User: The target is a BRCT domain-containing protein from Elopomorpha.

Target sequence: MTSMSIDRQDTVLQVVSSLGGFSLAEAVGVGTTHVVTGRPRRTLSVLLGIARGCWILSFEWILCCLEEGRWVSEEPYELSDHFPAASICRLQQHLSAGEHQQDLFSDQPVMFVSPQSQPPTRSLAELIQLCGGTVCKTVRQAGICIGFHKGKKPQGTRSLSEQWVLDCLTHLKELPYDNYDLDRKSE

Starting minibinder: LSEADARRLQRLFNRYVRLEQQHRAAMAAGDERAAVRYRAMVVRTRFQMLRILKKAEPVFLQPN

Structure prediction before any mutation:
């Protein structure tokens, strides 16, 4: 084979091409099954992967696959210590043949996401919705406002840090509001 | 990944593949001293690749 069409080589592309069975995607989507990362940072891509039940793995998995010449078991390389939700969501998807819908936020009030949100509003709304939550377009409809909101809120509407959403997903657990309340500083 | 890191990673990958072949050949020949040396070189090269990969953006795989 003298006419390879590979423009530029890197370790991951070479392993994937050599072993077959997968292609690289540009972003986490419905077809994604593995998110492989160098550092266990809570990035948007990692959180989307968790919510979709992907394998969340270290690059050591790729290097072991290279050494063995085959796709090896993912479990030893799963980043479950950093992201306790990862193995739970992954197992739920595998046991359901991919039909599982996360319900982490399904019993929560309707949420409004601040335009100043970090992560950006659209991305955080996507995470909430993947996890069974309902997002509204105006703060007037919300029982919870995620992120700083400059204007008026309805009486009784609670403001929570974006960190509440991210921490709940990371652990797959509805955490108490107390430490995330933007209207009142925790002690 | 920087262009320099990507080039270094490619050079390390090529070295890793060659060293693995030499390690397997030494094992098959029963040359225990060479097998130990090549194994050590493989392990060192693997660590060097991992240090670069820790800077890399995540990759996303989907089944064909």
């Amino acid at each position: 084979m003298t006419s390879m069409s590979i423009d530029r080589q890197d370790t991951v592309l070479q392993v994937v091409s050599s072993l077959g069975g997968f292609s690289l995607a540009e972003a986490v989507g419905v077809g994604t099954t593995h998110v492989v990362t160098g550092r266990p940072r809570r990035t948007l891509s990692v959180l989307l992967g968790i919510a979709r039940g992907c394998w969340i793995l270290s690059f050591e998995w790729i290097l072991c696959c290279l050494e063995e010449g085959r796709w090896v078991s993912e479990e030893p390389y799963e980043l479950s210590d950093h992201f306790p939700a990862a193995s739970i969501c992954r197992l739920q998807q595998h046991l359901s043949a991919g039909e599982h819908q996360q319900d982490l936020f399904s019993d929560q009030p309707v949420m409004f996401v601040s335009p100043q949100s970090q992560p950006p509003t659209r991305s955080l709304a996507e995470l909430i919705q993947l996890c069974g939550g309902t997002v509204c377009k105006t703060v007037r409809q919300a029982g919870i406002c995620i992120g700083f909101h400059k204007g008026k809120k309805p009486q009784g509407t609670r403001s929570l840090s974006e960190q509440w959403v991210l921490d709940c997903l990371t652990h797959l657990k509805e955490l108490p509001y107390d430490n995330y309340d933007l209207d009142r500083k925790s002690e | 990944l920087s262009e320099a890191d990507a080039r270094r990673l490619q050079r390390l990958f090529n070295r890793y593949v060659r060293l693995e072949q030499q390690h397997r050949a030494a094992m098959a020949a029963g040359d225990e001293r060479a097998a130990v040396r090549y194994r050590a070189m493989v392990v060192r090269t693997r660590f060097q690749m991992l240090r670069i990969l820790k800077k890399a953006e995540p990759v996303f795989l989907q089944p064909n």

All structures and binding effects discussed here are computed, not measured.

If Lys54→Glu is made in the binder, would you call the result stronger or weaker?

Model: Much stronger, by prediction. Lys54, in the binder's second helix, rests against target Gly38. Glutamate instead forms a salt bridge and a backbone hydrogen bond with target Arg39, which plausibly prefers a negative neighbour to a positive one. This mutant becomes the reference.

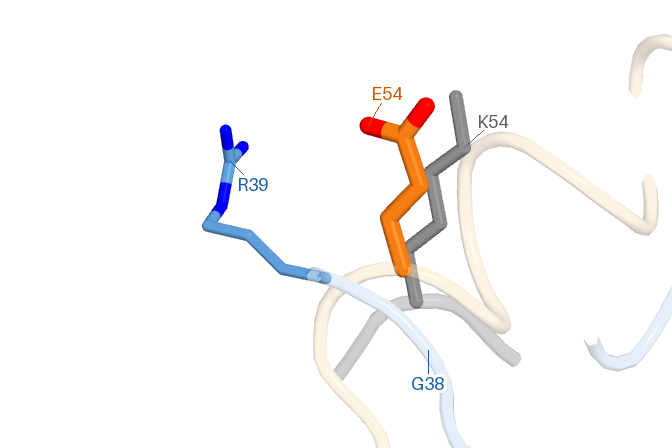
Lys54→Glu beside target Gly38 and Arg39, with the old side chain gray, the new one orange and target residues blue. In every panel, a dashed line is a polar contact in that particular model; only those that persist from model to model count as bonds in the text.

User: Does Gln62→Lys do anything to binding at all?

Model: Not really, it's predicted to be neutral. Either residue in the binder's strand hydrogen-bonds to target Ser23 through the backbone, which may be why losing a contact with target Ala25 matters little. The reference keeps Gln62.

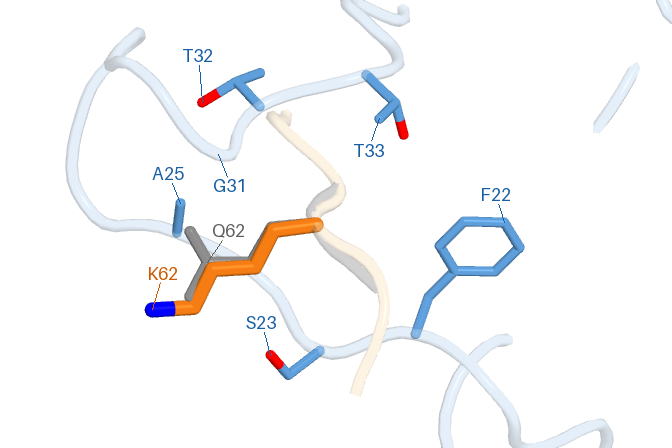
Gln62→Lys near target Ser23 and Ala25.

User: If we make Phe13→Ile, do we lose affinity?

Model: Yes, predicted affinity falls sharply. From the binder's first helix, Phe13 lies against target Thr11, Gln14, Val15 and Leu66. Isoleucine reaches only Thr11, and binder Gln10 loses its hydrogen bond to target Gln14. The broad ring seems to cover a patch that a branched chain cannot, and Phe13 stays.

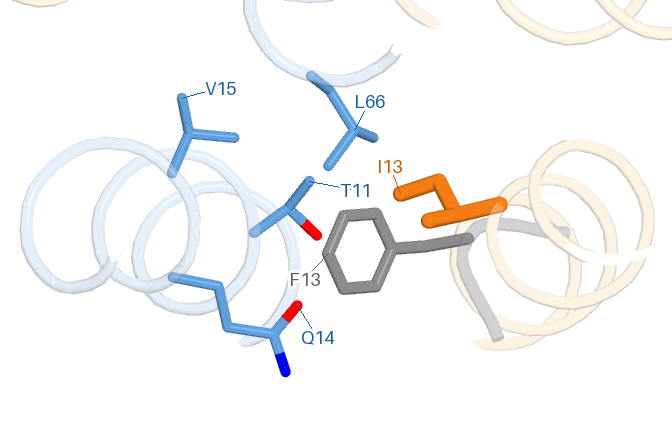
Phe13→Ile among target Thr11, Gln14, Val15 and Leu66.

User: Arg24→Lys/Glu57→Gln: keep or toss, binding-wise?

Model: Either. Modelled binding is about the same, so the reference stands. In the binder's first helix, lysine gives up Arg24's hydrogen bond to the backbone of target Glu67, while Tyr16 gains one to the backbone of target Leu63. Binder loop residue 57 only grazes the target in either form.

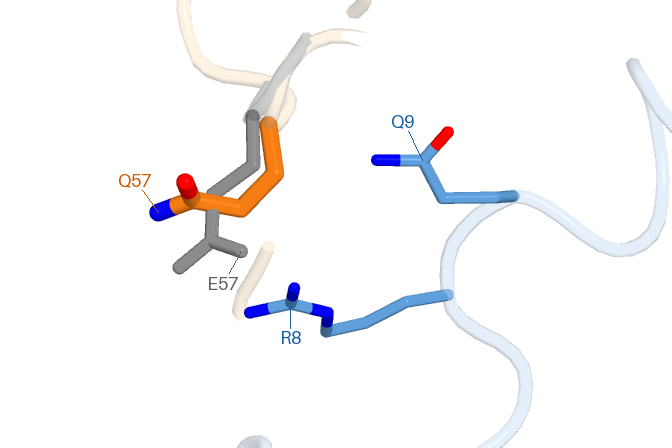
Glu57→Gln near target Arg8 and Gln9.

User: Would the Leu61→His mutant hurt the binder's grip on the target?

Model: Yes, it is expected to weaken binding greatly. Leu61, in the binder's strand, nestles among target Phe22, Leu24, His34, Trp61 and Trp71, with backbone hydrogen bonds to target Thr33 and His34. Polar histidine probably suits this largely hydrophobic pocket poorly, though the mutant cannot be placed reliably. Leu61 stays.

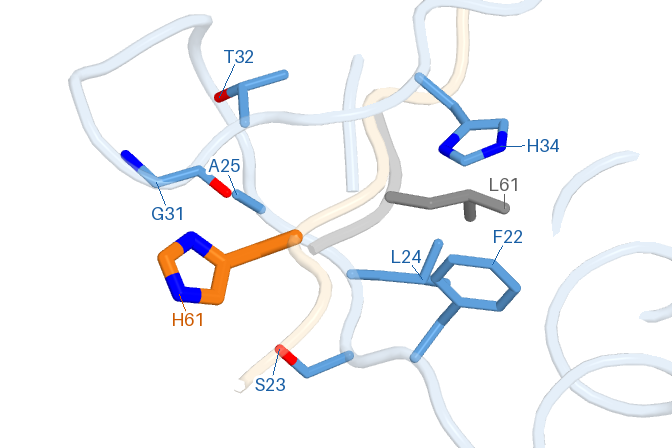
Leu61→His near target Phe22, Leu24 and His34.

User: With Phe60→Leu, would you call the result a stronger or weaker binder?

Model: Neither; the prediction is comparable to before. This strand position keeps its backbone hydrogen bond to target Ala25 and still touches target Ala27, Val28 and Val35, though no longer Glu26 or Ser45. The ring appears dispensable, but the reference is unchanged.

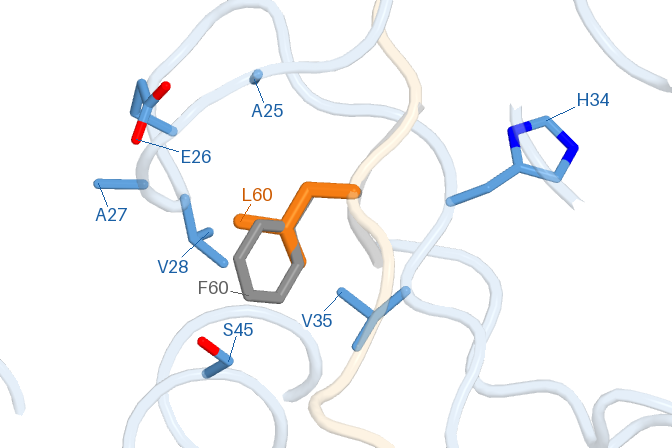
Phe60→Leu beside target Ala25, Ala27, Val28 and Val35.

User: Does Pro58→Ile affect binding at all?

Model: Yes, it greatly weakens predicted binding. Pro58 sits against target Thr37 in the loop leading into the binder's strand. Its rigid ring may help position that strand, but the mutant's structure is too uncertain to confirm this. Pro58 stays.

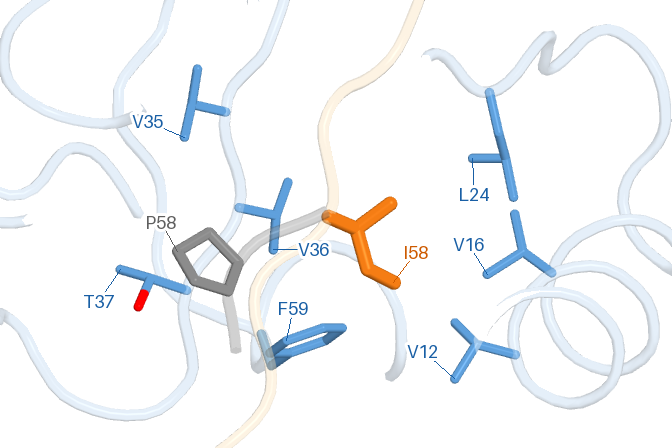
Pro58→Ile with target Val36, Thr37 and Phe59.

User: If we make Glu54→Asp, do we lose affinity?

Model: No, computed affinity is kept. The shorter aspartate loses the salt bridge to target Arg39 but retains the backbone hydrogen bond. The earlier gain may therefore owe more to that bond, or to replacing lysine's positive charge, than to the salt bridge. The reference keeps Glu54.

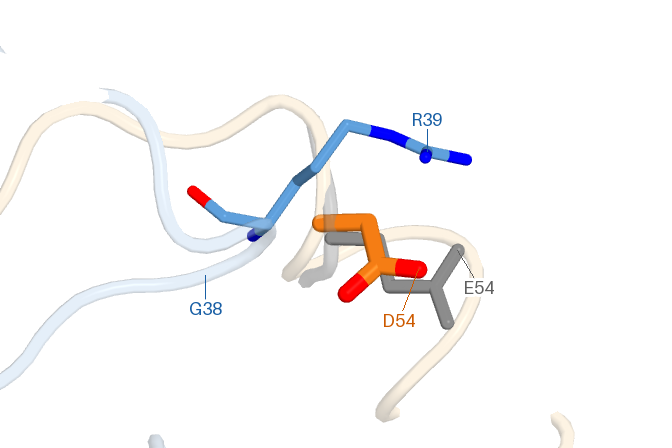
Glu54→Asp beside target Gly38 and Arg39.

User: Phe13→Val: keep or toss?

Model: Toss; predicted binding worsens. Valine only brushes target Thr11 and Gln14 and misses Val15 and Leu66, again suggesting that the ring's reach matters. The contacts don't explain why the drop is milder than with isoleucine.

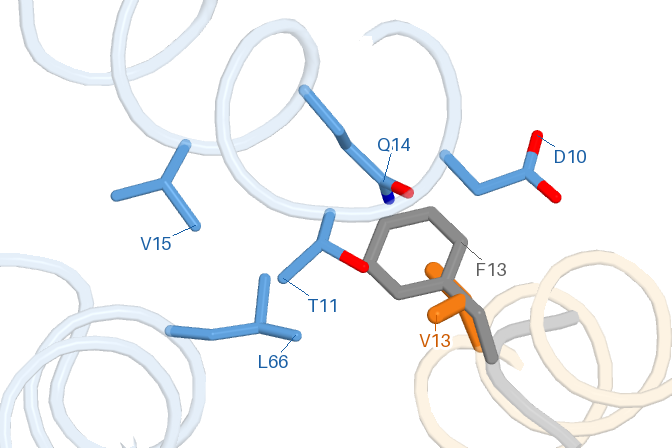
Phe13→Val among target Thr11, Gln14, Val15 and Leu66.

User: Would Leu1→Glu/Phe60→Val hurt the binder's grip?

Model: No, it is predicted to improve it. At the binder's N-terminus, Leu1 touches target Asp7, whereas glutamate finds no lasting partner. Nearby, binder Asp5 gains a salt bridge to target Arg8, and binder Ala6 settles against target Asp7 and Arg8. In the strand, Val60 keeps Phe60's hold on target Ala25, Ala27 and Val28, trading Glu26, Val35 and Ser45 for Thr32. Neither mutation can be credited alone, and both enter the reference.

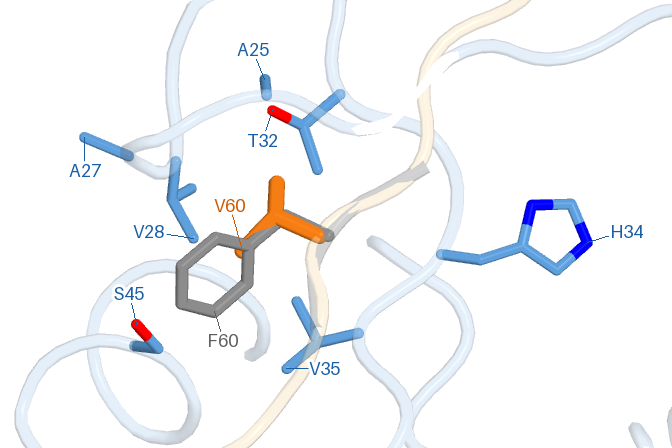
Phe60→Val beside target Ala25, Ala27, Val28 and Thr32.

User: If Glu20→Asp is made, is the binder stronger or weaker?

Model: Neither; it is modelled as comparable. Glu20, in the binder's first helix, lies close to another negative charge, target Glu67. Aspartate makes no steady contact with the target, so merely withdrawing the charge seems to offer little. The reference stands.

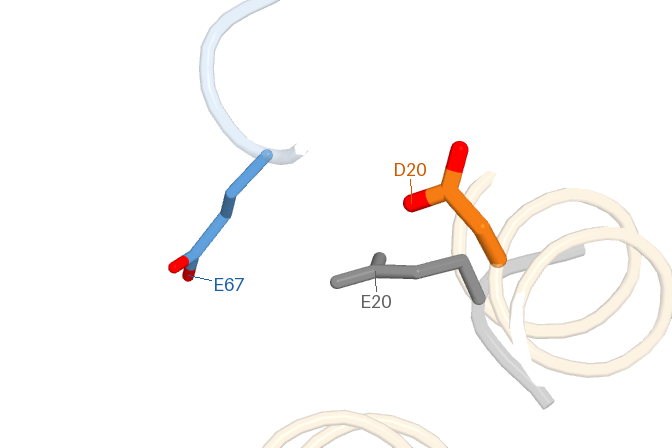
Glu20→Asp near target Glu67.

User: Does Ser2→Thr do anything to binding?

Model: Not really, the computed effect is neutral. Both small polar residues only skim target Arg8 from the binder's N-terminal loop. Ser2 stays.

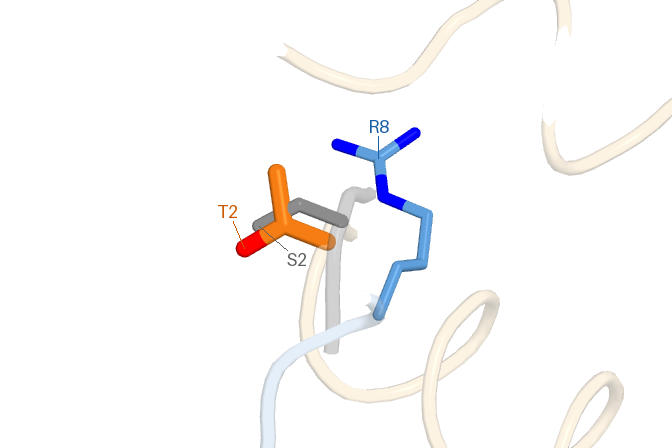
Ser2→Thr near target Arg8.

User: If we make Glu20→Ile, do we lose affinity?

Model: No, we gain a lot of predicted affinity. Isoleucine removes the like charge near target Glu67 and packs against target Leu66 and Glu67. One turn away, binder Tyr16 gains hydrogen bonds to target Glu67 and the backbone of target Leu63, although the salt bridge from binder Asp5 to target Arg8 is lost. Since aspartate brings no benefit, the new nonpolar packing probably matters beyond any relief of repulsion. This mutant becomes the reference.

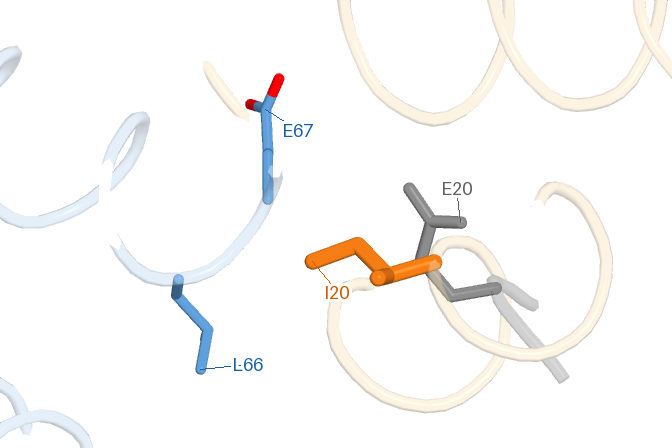
Glu20→Ile beside target Leu66 and Glu67.

User: Phe13→Thr/Ile20→Arg: keep or toss, binding-wise?

Model: Toss; modelled binding is far worse. Threonine touches and hydrogen-bonds to target Thr11 but leaves the rest of Phe13's patch. Arginine keeps contact with target Glu67 but loses Leu66, and binder Tyr16 lets go of target Leu63. The other mutants at position 13 make the missing ring a likely contributor, but the two effects cannot be separated.

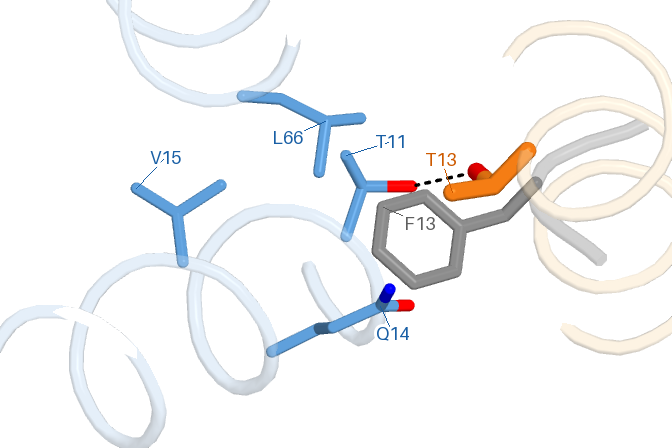
Phe13→Thr among target Thr11, Gln14, Val15 and Leu66.

User: Would Gln10→Asn loosen the binder's grip?

Model: No, binding is expected to hold steady. The shorter amide in the first helix loses the hydrogen bond to target Gln14, while binder Leu9 gains a contact with target Arg8. That hydrogen bond appears nonessential. The reference keeps Gln10.

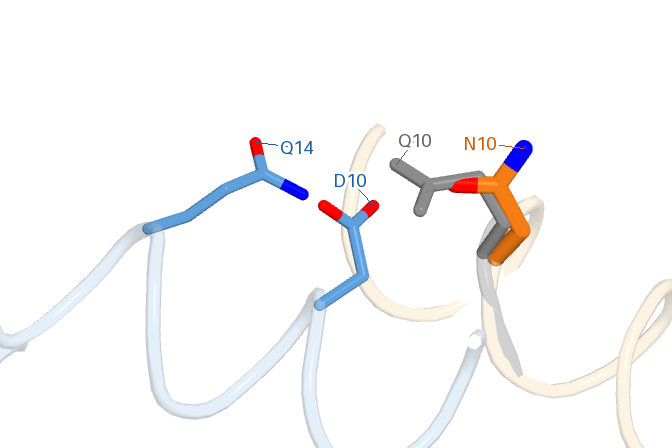
Gln10→Asn near target Asp10 and Gln14.

User: Would you call the Gln62→Leu mutant a stronger or weaker binder?

Model: Neither; predicted binding is comparable, and Gln62 stays. Leucine preserves the backbone hydrogen bond to target Ser23 and adds some packing against it. As with lysine, the backbone seems to do the work here.

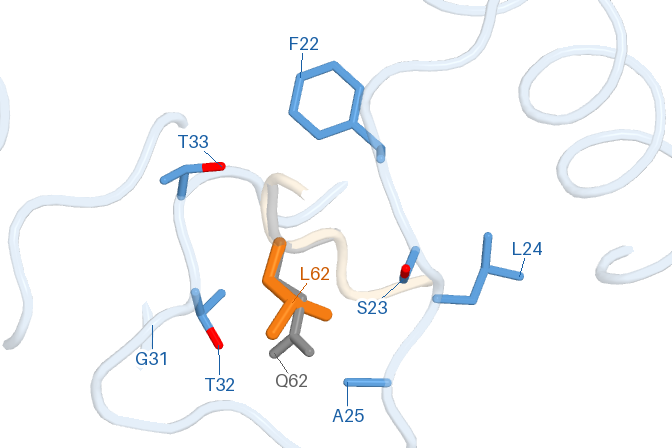
Gln62→Leu near target Ser23 and Ala25.

User: Which design comes out best overall?

Model: The one carrying Leu1→Glu/Glu20→Ile/Lys54→Glu/Phe60→Val. It is predicted to bind far better than the start, and its interface is modelled with confidence.

Its sequence: ESEADARRLQRLFNRYVRLIQQHRAAMAAGDERAAVRYRAMVVRTRFQMLRILEKAEPVVLQPN

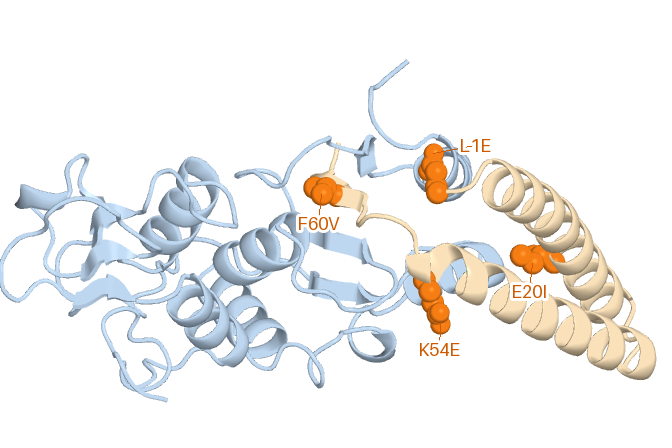
The whole final complex, with the target pale blue, the binder pale orange and side chains that differ from the start as orange spheres.

User: What does this target want from a binder?

Model: The predictions favor helices that cover the target's helical face, together with a strand that pairs with the target's backbone.

On the binder's helices, they favor phenylalanine at 13, spanning target Thr11 to Leu66 across the surface, and a nonpolar side chain such as isoleucine at 20, against target Leu66 and Glu67. At binder position 54, either acidic residue suits target Arg39. Binder Tyr16, Arg46 and Leu50 also line the modelled interface, but no mutant tests them.

In and around the binder's strand, they favor proline at 58 and leucine at 61, the latter filling the pocket formed by target Phe22, Leu24, His34 and Trp61. Binder position 60 accepts smaller hydrophobic residues, with valine's benefit seen only alongside Glu1. Binder positions 2, 10, 24, 57 and 62 tolerate the mutations tried.

The predictions argue against a small branched residue at binder position 13, an acid at 20, lysine at 54, isoleucine in place of Pro58, and histidine in place of Leu61.